# Nanobody against a DUF4242 domain protein: what each mutation did at the interface

The target is a DUF4242 domain-containing protein from a Chloroflexota bacterium, and the binder is a nanobody.

Target sequence: MARFMCESYPIGIERNQLAATVDNAREIAAEMRAAGVLVNLLSSTFVPADDALFCVVEAPSDAEVISLGKRSGLQFAHVVEAFDVSTEAQTSRRE

Starting nanobody: QVQLQESGGGLVQAGGSLRLSCAASGNISSNNIYGWYRQAPGKERELVAGILSRAVTYYADSVKGRFTISRDNAKNTVYLQMNSLKPEDTAVYYCAVTENVLRLFRGELDYWGQGTQVTVSS

The predicted pose of the binder on its target:
């Protein structure tokens, strides 16, 4: 499983409309998982200053991410593999 | 090549109800997203309600709580139930379809119906 940063530019779209857009993408990702396609929408963040919506999607490859984008009606302008940067391995520490 | 046919418009008194229907035919996709739009004389066309491919709905603030959008995939039909109608709801109502959610909100849909008149008298 890899993580992908997905960018959309929803110029002219209000925040409640963006919320409906993301809700639809989450439902489609759930439907894809029920059909055995491993895809998770982990987060969505809108940056008003840039008119940019950033989604983090987890999937085996970018093919599943592109399929999610097409089926949800989002236009991902950019899809690239990404990973989290942390100062230490925080979640698995035995303390 | 999707054809859309609206029906159910008419004249109704304020406080009344109407149910609009939009029958879709042709090359129907399970990813279709439908919107109901309206245009009153002298005004721009506005999105009233949308139903996304997995039944997620959107409503304009002016109709929330009064209008309900729904779909029957077996019949390829989308409905707009309009309750507590007001004179300001008077407009030509259009059904439209796309596979792109941003186009729904921008009013840039792929296929449009011919419209049905709704007139609400005071």
């Amino acid at each position: 499983m890899a993580r992908f940063m997905c960018e959309s530019y929803p110029i002219g779209i209000e925040r409640n409309q963006l919320a409906a857009t993301v809700d639809n993408a989450r439902e489609i990702a759930a439907e894809m998982r029920a059909a055995g396609v491993l895809v998770n929408l982990l987060s969505s963040t809108f940056v008003p200053a840039d008119d940019a919506l950033f989604c983090v999607v987890e999937a085996p490859s970018d093919a599943e991410v592109i399929s999610l984008g097409k089926r949800s009606g989002l236009q991902f302008a950019h899809v690239v593999e990404a990973f989290d940067v942390s100062t230490e391995a925080q979640t698995s520490r035995r303390e | 090549q999707v054809q859309l046919q609206e029906s159910g418009g008419g004249l109704v008194q304020a406080g009344g109800s109407l149910r609009l229907s939009c029958a879709a035919s042709g090359n129907i996709s399970s990813n279709n997203i439908y919107g109901w739009y309206r245009q009153a004389p002298g005004k721009e066309r506005e999105l009233v309600a949308g139903i996304l491919s997995r039944a997620v709905t959107y409503y304009a603030d002016s109709v929330k709580g009064r209008f309900t959008i729904s779909r029957d995939n077996a019949k390829n039909t989308v409905y707009l139930q309009m309750n507590s109608l007001k004179p300001e709801d008077t407009a030509v109502y259009y059904c439209a379809v796309t596979e792109n959610v941003l186009r729904l909100f921008r009013g840039e849909l792929d296929y449009w119906g011919q419209g049905t008149q709704v007139t609400v008298s005071s």

Every structure and every binding outcome below was computed, not measured, so whether any of these designs really binds is unknown. Residues are numbered sequentially along each chain, not by an antibody scheme.

The site combined helices and loops. In the starting model, CDR2 of the nanobody lay along a target helix: binder Leu52 packed on target Asn24, Arg54 formed a salt bridge with Glu31, Val56 sat against Asp23, Asn24 and Glu27, and Tyr58 hydrogen-bonded to Gln17. CDR3 covered the loops. Its Val101 met Thr21 and paired backbone to backbone with Gly73, Leu102 packed on Pro10, Phe105 on Ile13 and Gln17, and the Arg106 side chain hydrogen-bonded to the backbone of Tyr9 and Ile11. The target surface was therefore mixed: acidic along the helix, basic at Lys70 and Arg71, greasy around Pro10 and Ile13.

"The reference" means the best design so far. Each variant was built from it and compared with it.

## 1. L52F, R54I and Y58K

As a result of L52F, R54I and Y58K, all in CDR2, predicted affinity decreased sharply, and the reference stayed as it was. Leu52 had packed on Asn24, Arg54 had bridged to Glu31, and Tyr58 had hydrogen-bonded to Gln17. The model no longer placed the variant reliably, so no new contacts can be read. Losing the charge that answered Glu31 probably hurt, but the three mutations can't be separated.

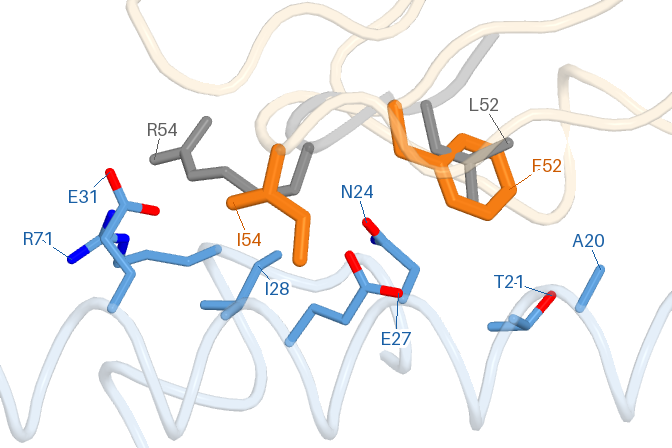
L52F and R54I near target residues Asn24, Ile28, Glu31 and Arg71, with the old side chains gray, the new ones orange and the target's residues blue. Dashes in these pictures mark polar contacts in a single prediction; the text goes by what most predictions agree on, which may be fewer bonds.

## 2. R54L, L102V and F105H

R54L, L102V and F105H in the binder: likely a far poorer binder than the reference, which was kept. Arg54 had held its salt bridge to Glu31, Leu102 had packed on Pro10, and Phe105 on Ile13 and Gln17. No trustworthy placement came back. R54L again removed the positive charge facing Glu31, a plausible contributor, though CDR3 had changed too.

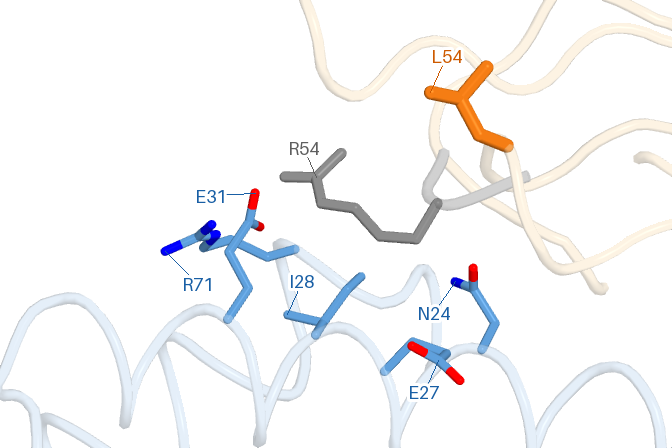
R54L, laid onto the earlier design's pose, near target residues Asn24, Glu27, Ile28, Glu31 and Arg71.

## 3. S53R and V56T

In silico, S53R and V56T, both in CDR2, should raise affinity for the target, and the variant became the new reference. Ser53 had made only marginal contact; Arg53 packed on Glu27 and Ile28 and formed a salt bridge with Glu31. Arg54 lost its own bridge to that residue. Thr56 kept Asp23 and Asn24 and added hydrogen bonds to Glu27 from both its backbone and its side chain, where Val56 had only packed. The backbones of Arg54 and Ala55 also bonded to Glu27, while Val101 lost its pairing with Gly73. Threonine's polarity probably suited Glu27, but the gain belongs to the pair.

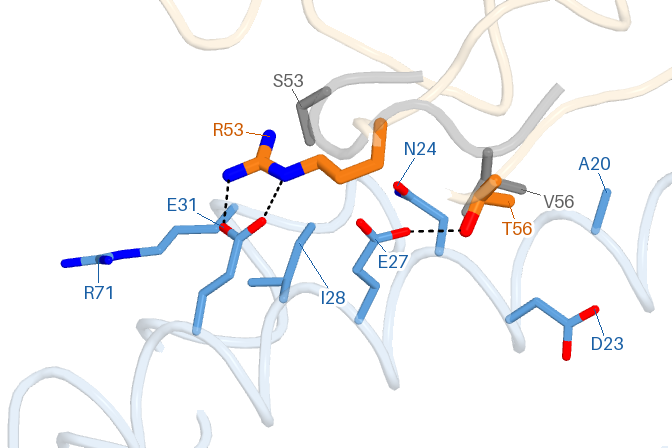
V56T and S53R near target residues Asp23, Asn24, Glu27, Ile28 and Glu31.

## 4. Y58L and F105L

The Y58L and F105L variant, set against the reference, was predicted to be a much weaker binder of the target, so it was dropped. In the reference, Tyr58 packed on Asn16, Gln17 and Ala20 and hydrogen-bonded to Gln17, while Phe105 packed on Ile13 and Gln17. With both as leucine, the predicted complex was too uncertain to interpret. Both mutations replaced an aromatic ring with an aliphatic chain, and Y58L also gave up a hydroxyl, which may explain the loss.

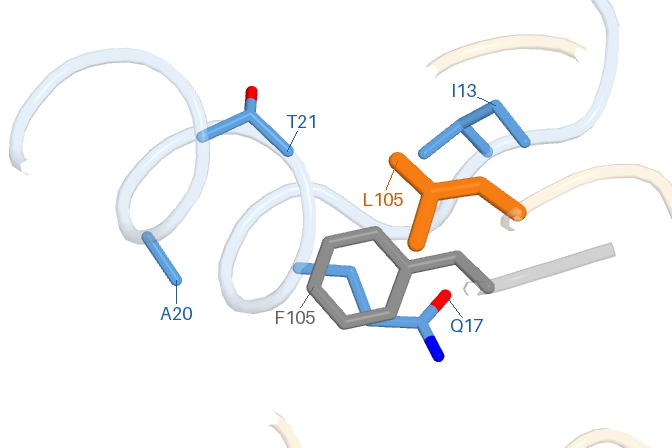
F105L near target residues Ile13, Gln17, Ala20 and Thr21.

## 5. F105Y and R106G

Seemingly, the F105Y and R106G variant's affinity for the target, compared with that of the reference, was far lower, and the reference stood. Phe105 had packed on Ile13 and Gln17; the Arg106 side chain had hydrogen-bonded to the backbone of Tyr9 and Ile11. The binding mode was lost from the prediction. Glycine has no side chain with which to make Arg106's bonds, a likely part of the cost, but F105Y came with it.

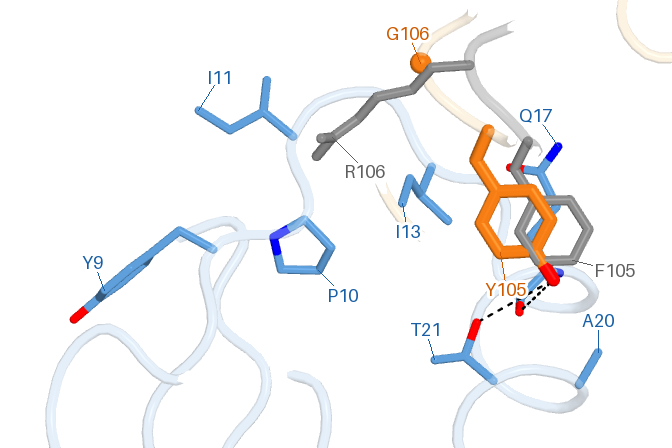
F105Y and R106G near target residues Tyr9, Pro10, Ile11, Ile13 and Gln17.

## 6. S29F, N31P and R53S

Introduced into the reference, S29F and N31P in CDR1 with R53S in CDR2 produced a predicted gain in binding to the target, and all three were carried forward. Residue 29 touched nothing steadily before or after. Asn31 had been idle too, whereas Pro31 packed on Lys70 and Arg71. Arg53 gave up its packing and its salt bridge with Glu31, and Ser53 hydrogen-bonded to Asn24 and Glu27 instead. The backbone pairing of Val101 with Gly73 returned, while Arg54 lost its backbone bond to Glu27. The new CDR1 contact may have helped, but nothing here isolates it.

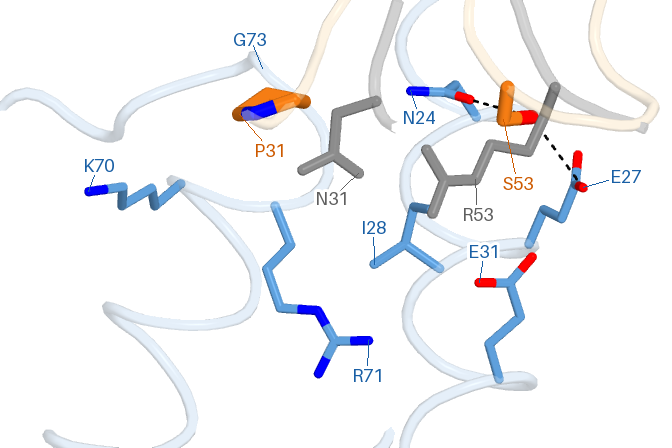
R53S and N31P near target residues Asn24, Glu27, Glu31, Lys70 and Arg71.

## 7. L52F, F105Y and R106P

As a result of L52F, F105Y and R106P, predicted affinity fell steeply, and the variant was set aside. Leu52 had packed on Asn24, Phe105 on Ile13 and Gln17, and Arg106 had bonded to the backbone of Tyr9 and Ile11. The model could not settle on a way to dock this version. Proline, like glycine before it, cannot replace arginine's side-chain hydrogen bonds, so that loss probably mattered; the shares of the other two remain unknown.

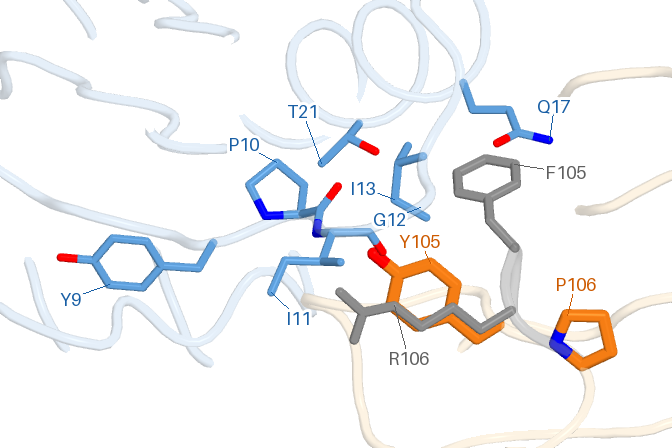
F105Y and R106P, laid onto the earlier design's pose, near target residues Tyr9, Ile11, Ile13 and Gln17.

## 8. P31E, N100Q and L102V

P31E, N100Q and L102V in the binder: likely a far poorer binder than the reference, which did not change. Pro31 had packed on Lys70 and Arg71, Asn100 had only grazed Gly73 and Gln75, and Leu102 had packed on Pro10 and Ile13. A negative charge beside two basic residues might look attractive, yet no dependable pose emerged. Valine's smaller side chain may have filled the Pro10 and Ile13 surface less well, but the contacts cannot confirm it.

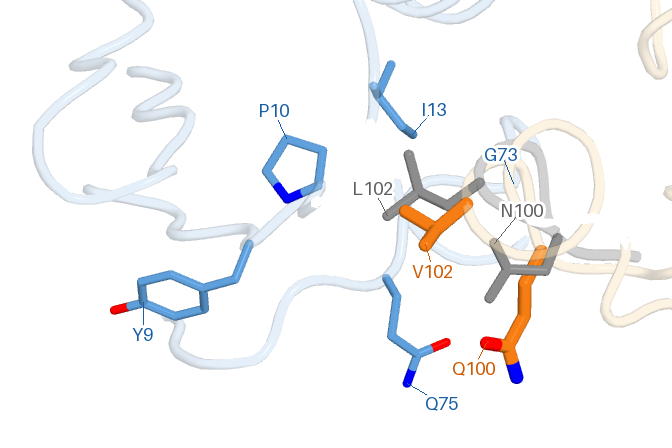
L102V and N100Q near target residues Pro10, Ile13, Gly73 and Gln75.

## 9. L52Y and L102Y

In silico, L52Y and L102Y should greatly lower affinity for the target, so neither was kept. Leu52 had packed on Asn24 in CDR2, and Leu102 on Pro10 and Ile13 in CDR3. With tyrosine at both positions, the predicted interface dissolved. Both leucines probably sat where a larger, more polar ring was hard to accommodate, though the test doesn't say which one mattered more.

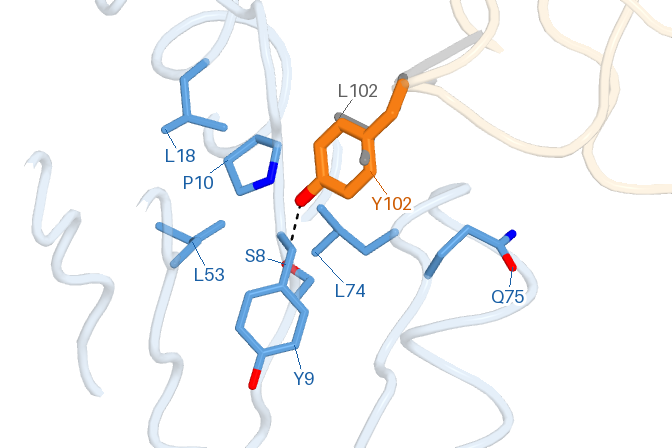
L102Y near target residues Ser8, Pro10, Leu18, Leu53 and Leu74.

## 10. P31I and F105Y

The P31I and F105Y variant, set against the reference, was predicted to be a much weaker binder of the target, and the reference was retained. Pro31 had packed on Lys70 and Arg71, Phe105 on Ile13 and Gln17. Confidence in the complex collapsed. Tyrosine keeps the ring and adds a hydroxyl, so that extra polar group may have been unwelcome near Ile13; P31I could equally have contributed.

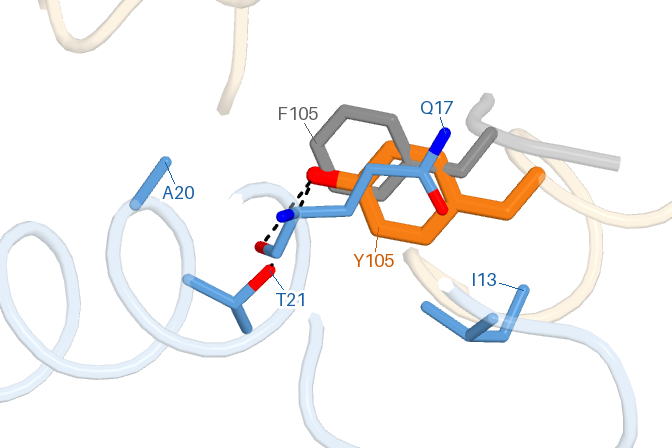
F105Y near target residues Ile13, Gln17, Ala20 and Thr21.

## 11. P31N, T56V and L102F

Seemingly, the P31N, T56V and L102F variant's affinity for the target, compared with that of the reference, was far lower, and it was not adopted. This time the pose could be read. Asn31 still packed on Arg71 and bonded to the backbone of Lys70. Val56 packed on Asn24 and Glu27 but lost both of Thr56's hydrogen bonds to Glu27. Phe102 left Ile13 for Ser8, Pro10 and Leu74. Ser53 and Ala55 also lost bonds to Glu27, and Arg106 its bond to Tyr9. The thinner polar network around Glu27 probably accounts for part of the drop.

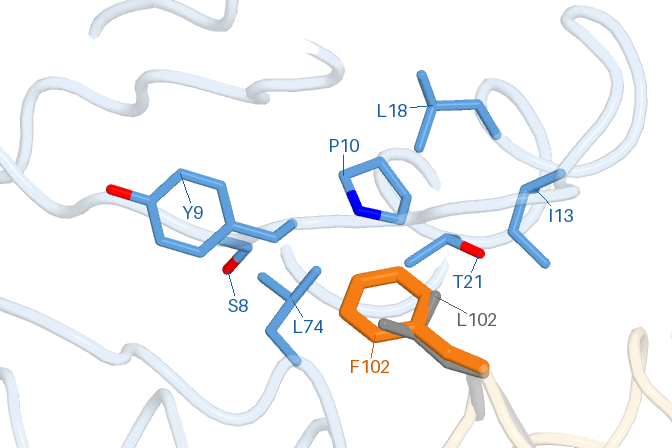
L102F near target residues Ser8, Pro10, Ile13 and Leu74.

## 12. V101I and F105L

Introduced into the reference, V101I and F105L, both in CDR3, produced a large predicted loss in binding to the target, leaving the reference in place. Val101 had packed on Thr21 and Gly73 and paired with Gly73 through its backbone; Phe105 had packed on Ile13 and Gln17. The variant gave no interface worth reading. Isoleucine's extra bulk beside Gly73 may have been a problem, but F105L clouds the answer.

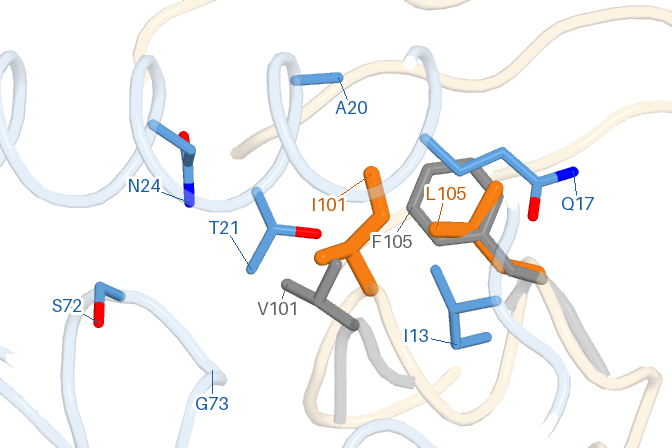
V101I and F105L, laid onto the earlier design's pose, near target residues Ile13, Gln17, Thr21 and Gly73.

## 13. L102N and F105V

As a result of L102N and F105V, predicted affinity dropped heavily, and the reference carried on. Leu102 had packed on Pro10 and Ile13, Phe105 on Ile13 and Gln17. The model offered no reliable arrangement. One mutation put a polar group on a greasy surface and the other removed an aromatic ring, so weaker hydrophobic packing is the likely reason.

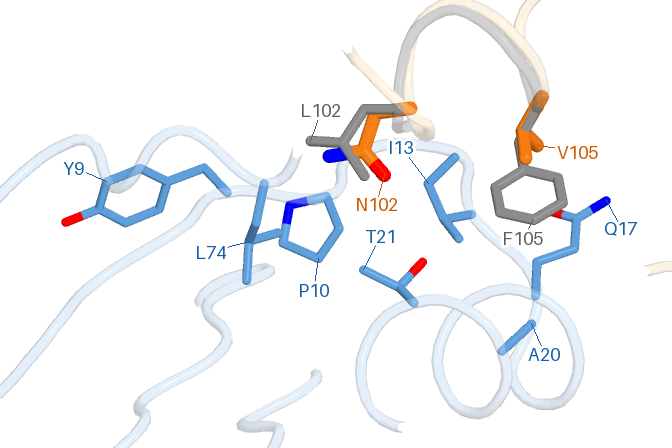
L102N and F105V, laid onto the earlier design's pose, near target residues Pro10, Ile13, Gln17 and Leu74.

## 14. S53V and L109P

S53V in CDR2 and L109P in CDR3 of the binder: likely a better binder than the reference, whose place it took. Ser53 had hydrogen-bonded to Asn24 and Glu27. Val53 packed on Asn24, Ile28 and Ser72, and its backbone bonded to Asn24. Residue 109 touched nothing steadily in either version. Nearby, Arg54 gained packing on Glu27 and Thr56 on Ala20, while Leu102 exchanged Ile13 for Leu74. Valine's hydrophobic side chain probably suited Ile28, though L109P may have had an indirect effect.

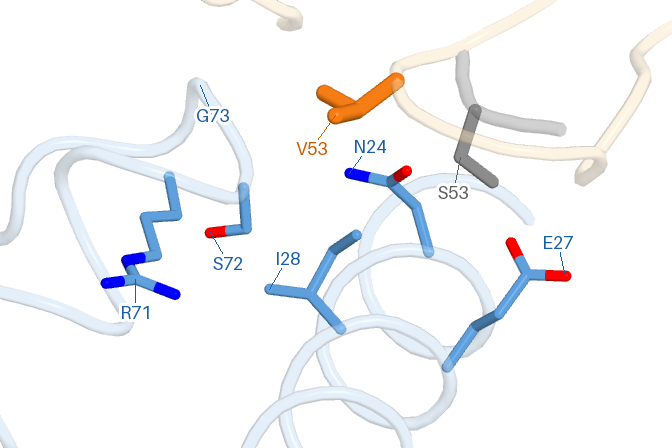
S53V near target residues Asn24, Glu27, Ile28 and Ser72.

## 15. P31N and N32Y

In silico, P31N and N32Y, both in CDR1, should greatly lower affinity for the target, so the reference held. Pro31 had packed on Arg71; Asn31 merely brushed Lys70, and residue 32 had no steady contact before or after. In CDR2, Val53 lost its packing on Asn24, and the backbones of Ala55 and Thr56 lost their bonds to Glu27. Arg54 gained a backbone bond to Asn24 and packing on Ile28, and Val101 packed on Leu74. The CDR2 losses fit the direction of the result, but the contacts don't show how CDR1 caused them.

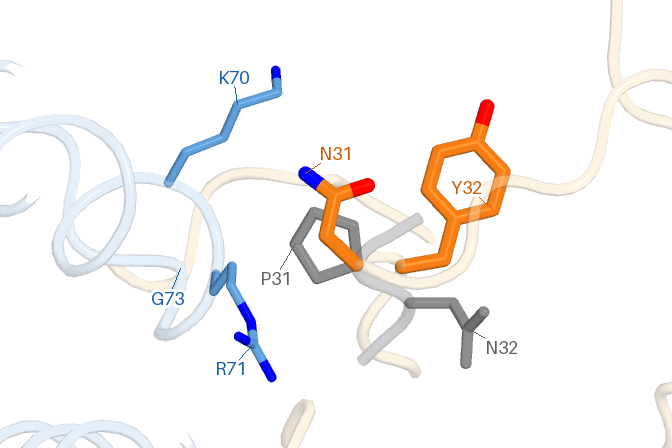
P31N and N32Y near target residues Lys70, Arg71 and Gly73.

## 16. L52I and V53S

The L52I and V53S variant, set against the reference, was predicted to be a much weaker binder of the target, and it went no further. Leu52 had packed on Ala20 and Asn24, Val53 on Asn24, Ile28 and Ser72. No stable picture of the complex survived. Since an earlier reference had carried Ser53 with a readable interface, suspicion falls on L52I, whose branched side chain has a different shape from leucine's. That is an inference, not an isolated result.

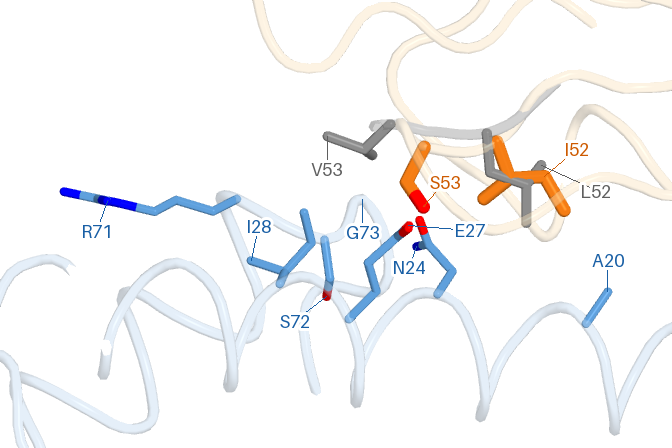
V53S and L52I, laid onto the earlier design's pose, near target residues Ala20, Asn24, Ile28 and Ser72.

## 17. L52I and A55G

Seemingly, the L52I and A55G variant's affinity for the target, compared with that of the reference, was far lower, and the reference was unchanged. Leu52 had packed on Ala20 and Asn24, and the Ala55 backbone had bonded to Glu27. The prediction again failed to define an interface. Glycine is more flexible than alanine and might have loosened the loop, but L52I was present here as well.

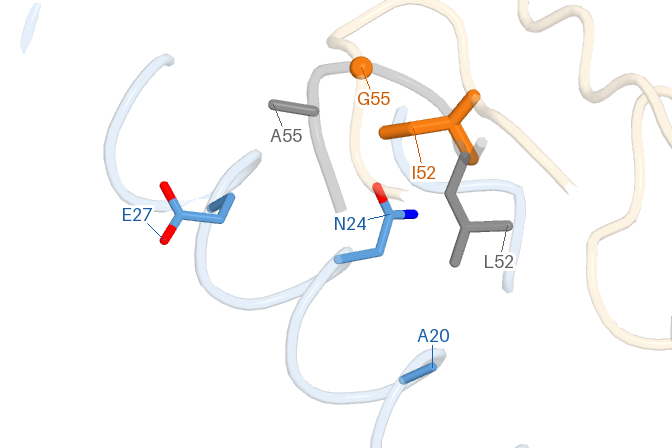
L52I and A55G near target residues Ala20, Asn24 and Glu27.

## The final design and what this target wants

The best design overall was the variant from section 14. It carried S29F, N31P, S53V, V56T and L109P relative to the start, and was predicted to bind far better than the starting nanobody.

Final nanobody: QVQLQESGGGLVQAGGSLRLSCAASGNIFSPNIYGWYRQAPGKERELVAGILVRATTYYADSVKGRFTISRDNAKNTVYLQMNSLKPEDTAVYYCAVTENVLRLFRGEPDYWGQGTQVTVSS

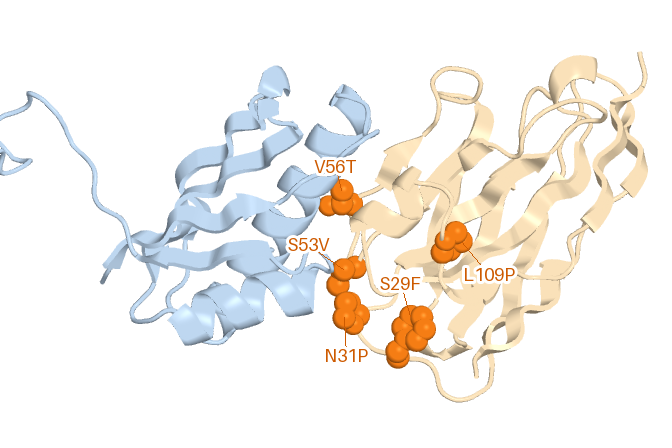
The whole final complex, with the target pale blue, the binder pale orange and the side chains that differ from the start shown as orange spheres.

On the helix, the predictions favor keeping binder Leu52 against Ala20 and Asn24: phenylalanine, tyrosine and isoleucine all appeared only in losing combinations. Position 54 seems to want a positive charge for Glu31, since both hydrophobic replacements came with large losses. Position 56 favors threonine, which bonds to Glu27 while still packing. Position 53 was more forgiving: arginine, serine and valine each featured in an improved design, with valine in the best. Tyr58 is best left alone, as lysine and leucine both came with failures.

On the loops, keep Phe105 against Ile13 and Gln17. Histidine, leucine, valine and tyrosine all accompanied large losses, so neither a ring alone nor greasiness alone appeared to be enough. Leu102 suits the surface near Pro10 and Leu74 better than any substitute tried, and Arg106 should keep its side-chain bonds to the backbone of Tyr9 and Ile11. Val101, paired with Gly73, is a poor place to add bulk.

In CDR1, Pro31 beside Arg71 is the favored choice; asparagine, glutamate and isoleucine came only with losses. S29F and L109P arrived with gains but made no steady contact, so their value is unresolved. Because every variant combined mutations, these are preferences drawn from predictions, and single mutations would be the cleanest way to test them.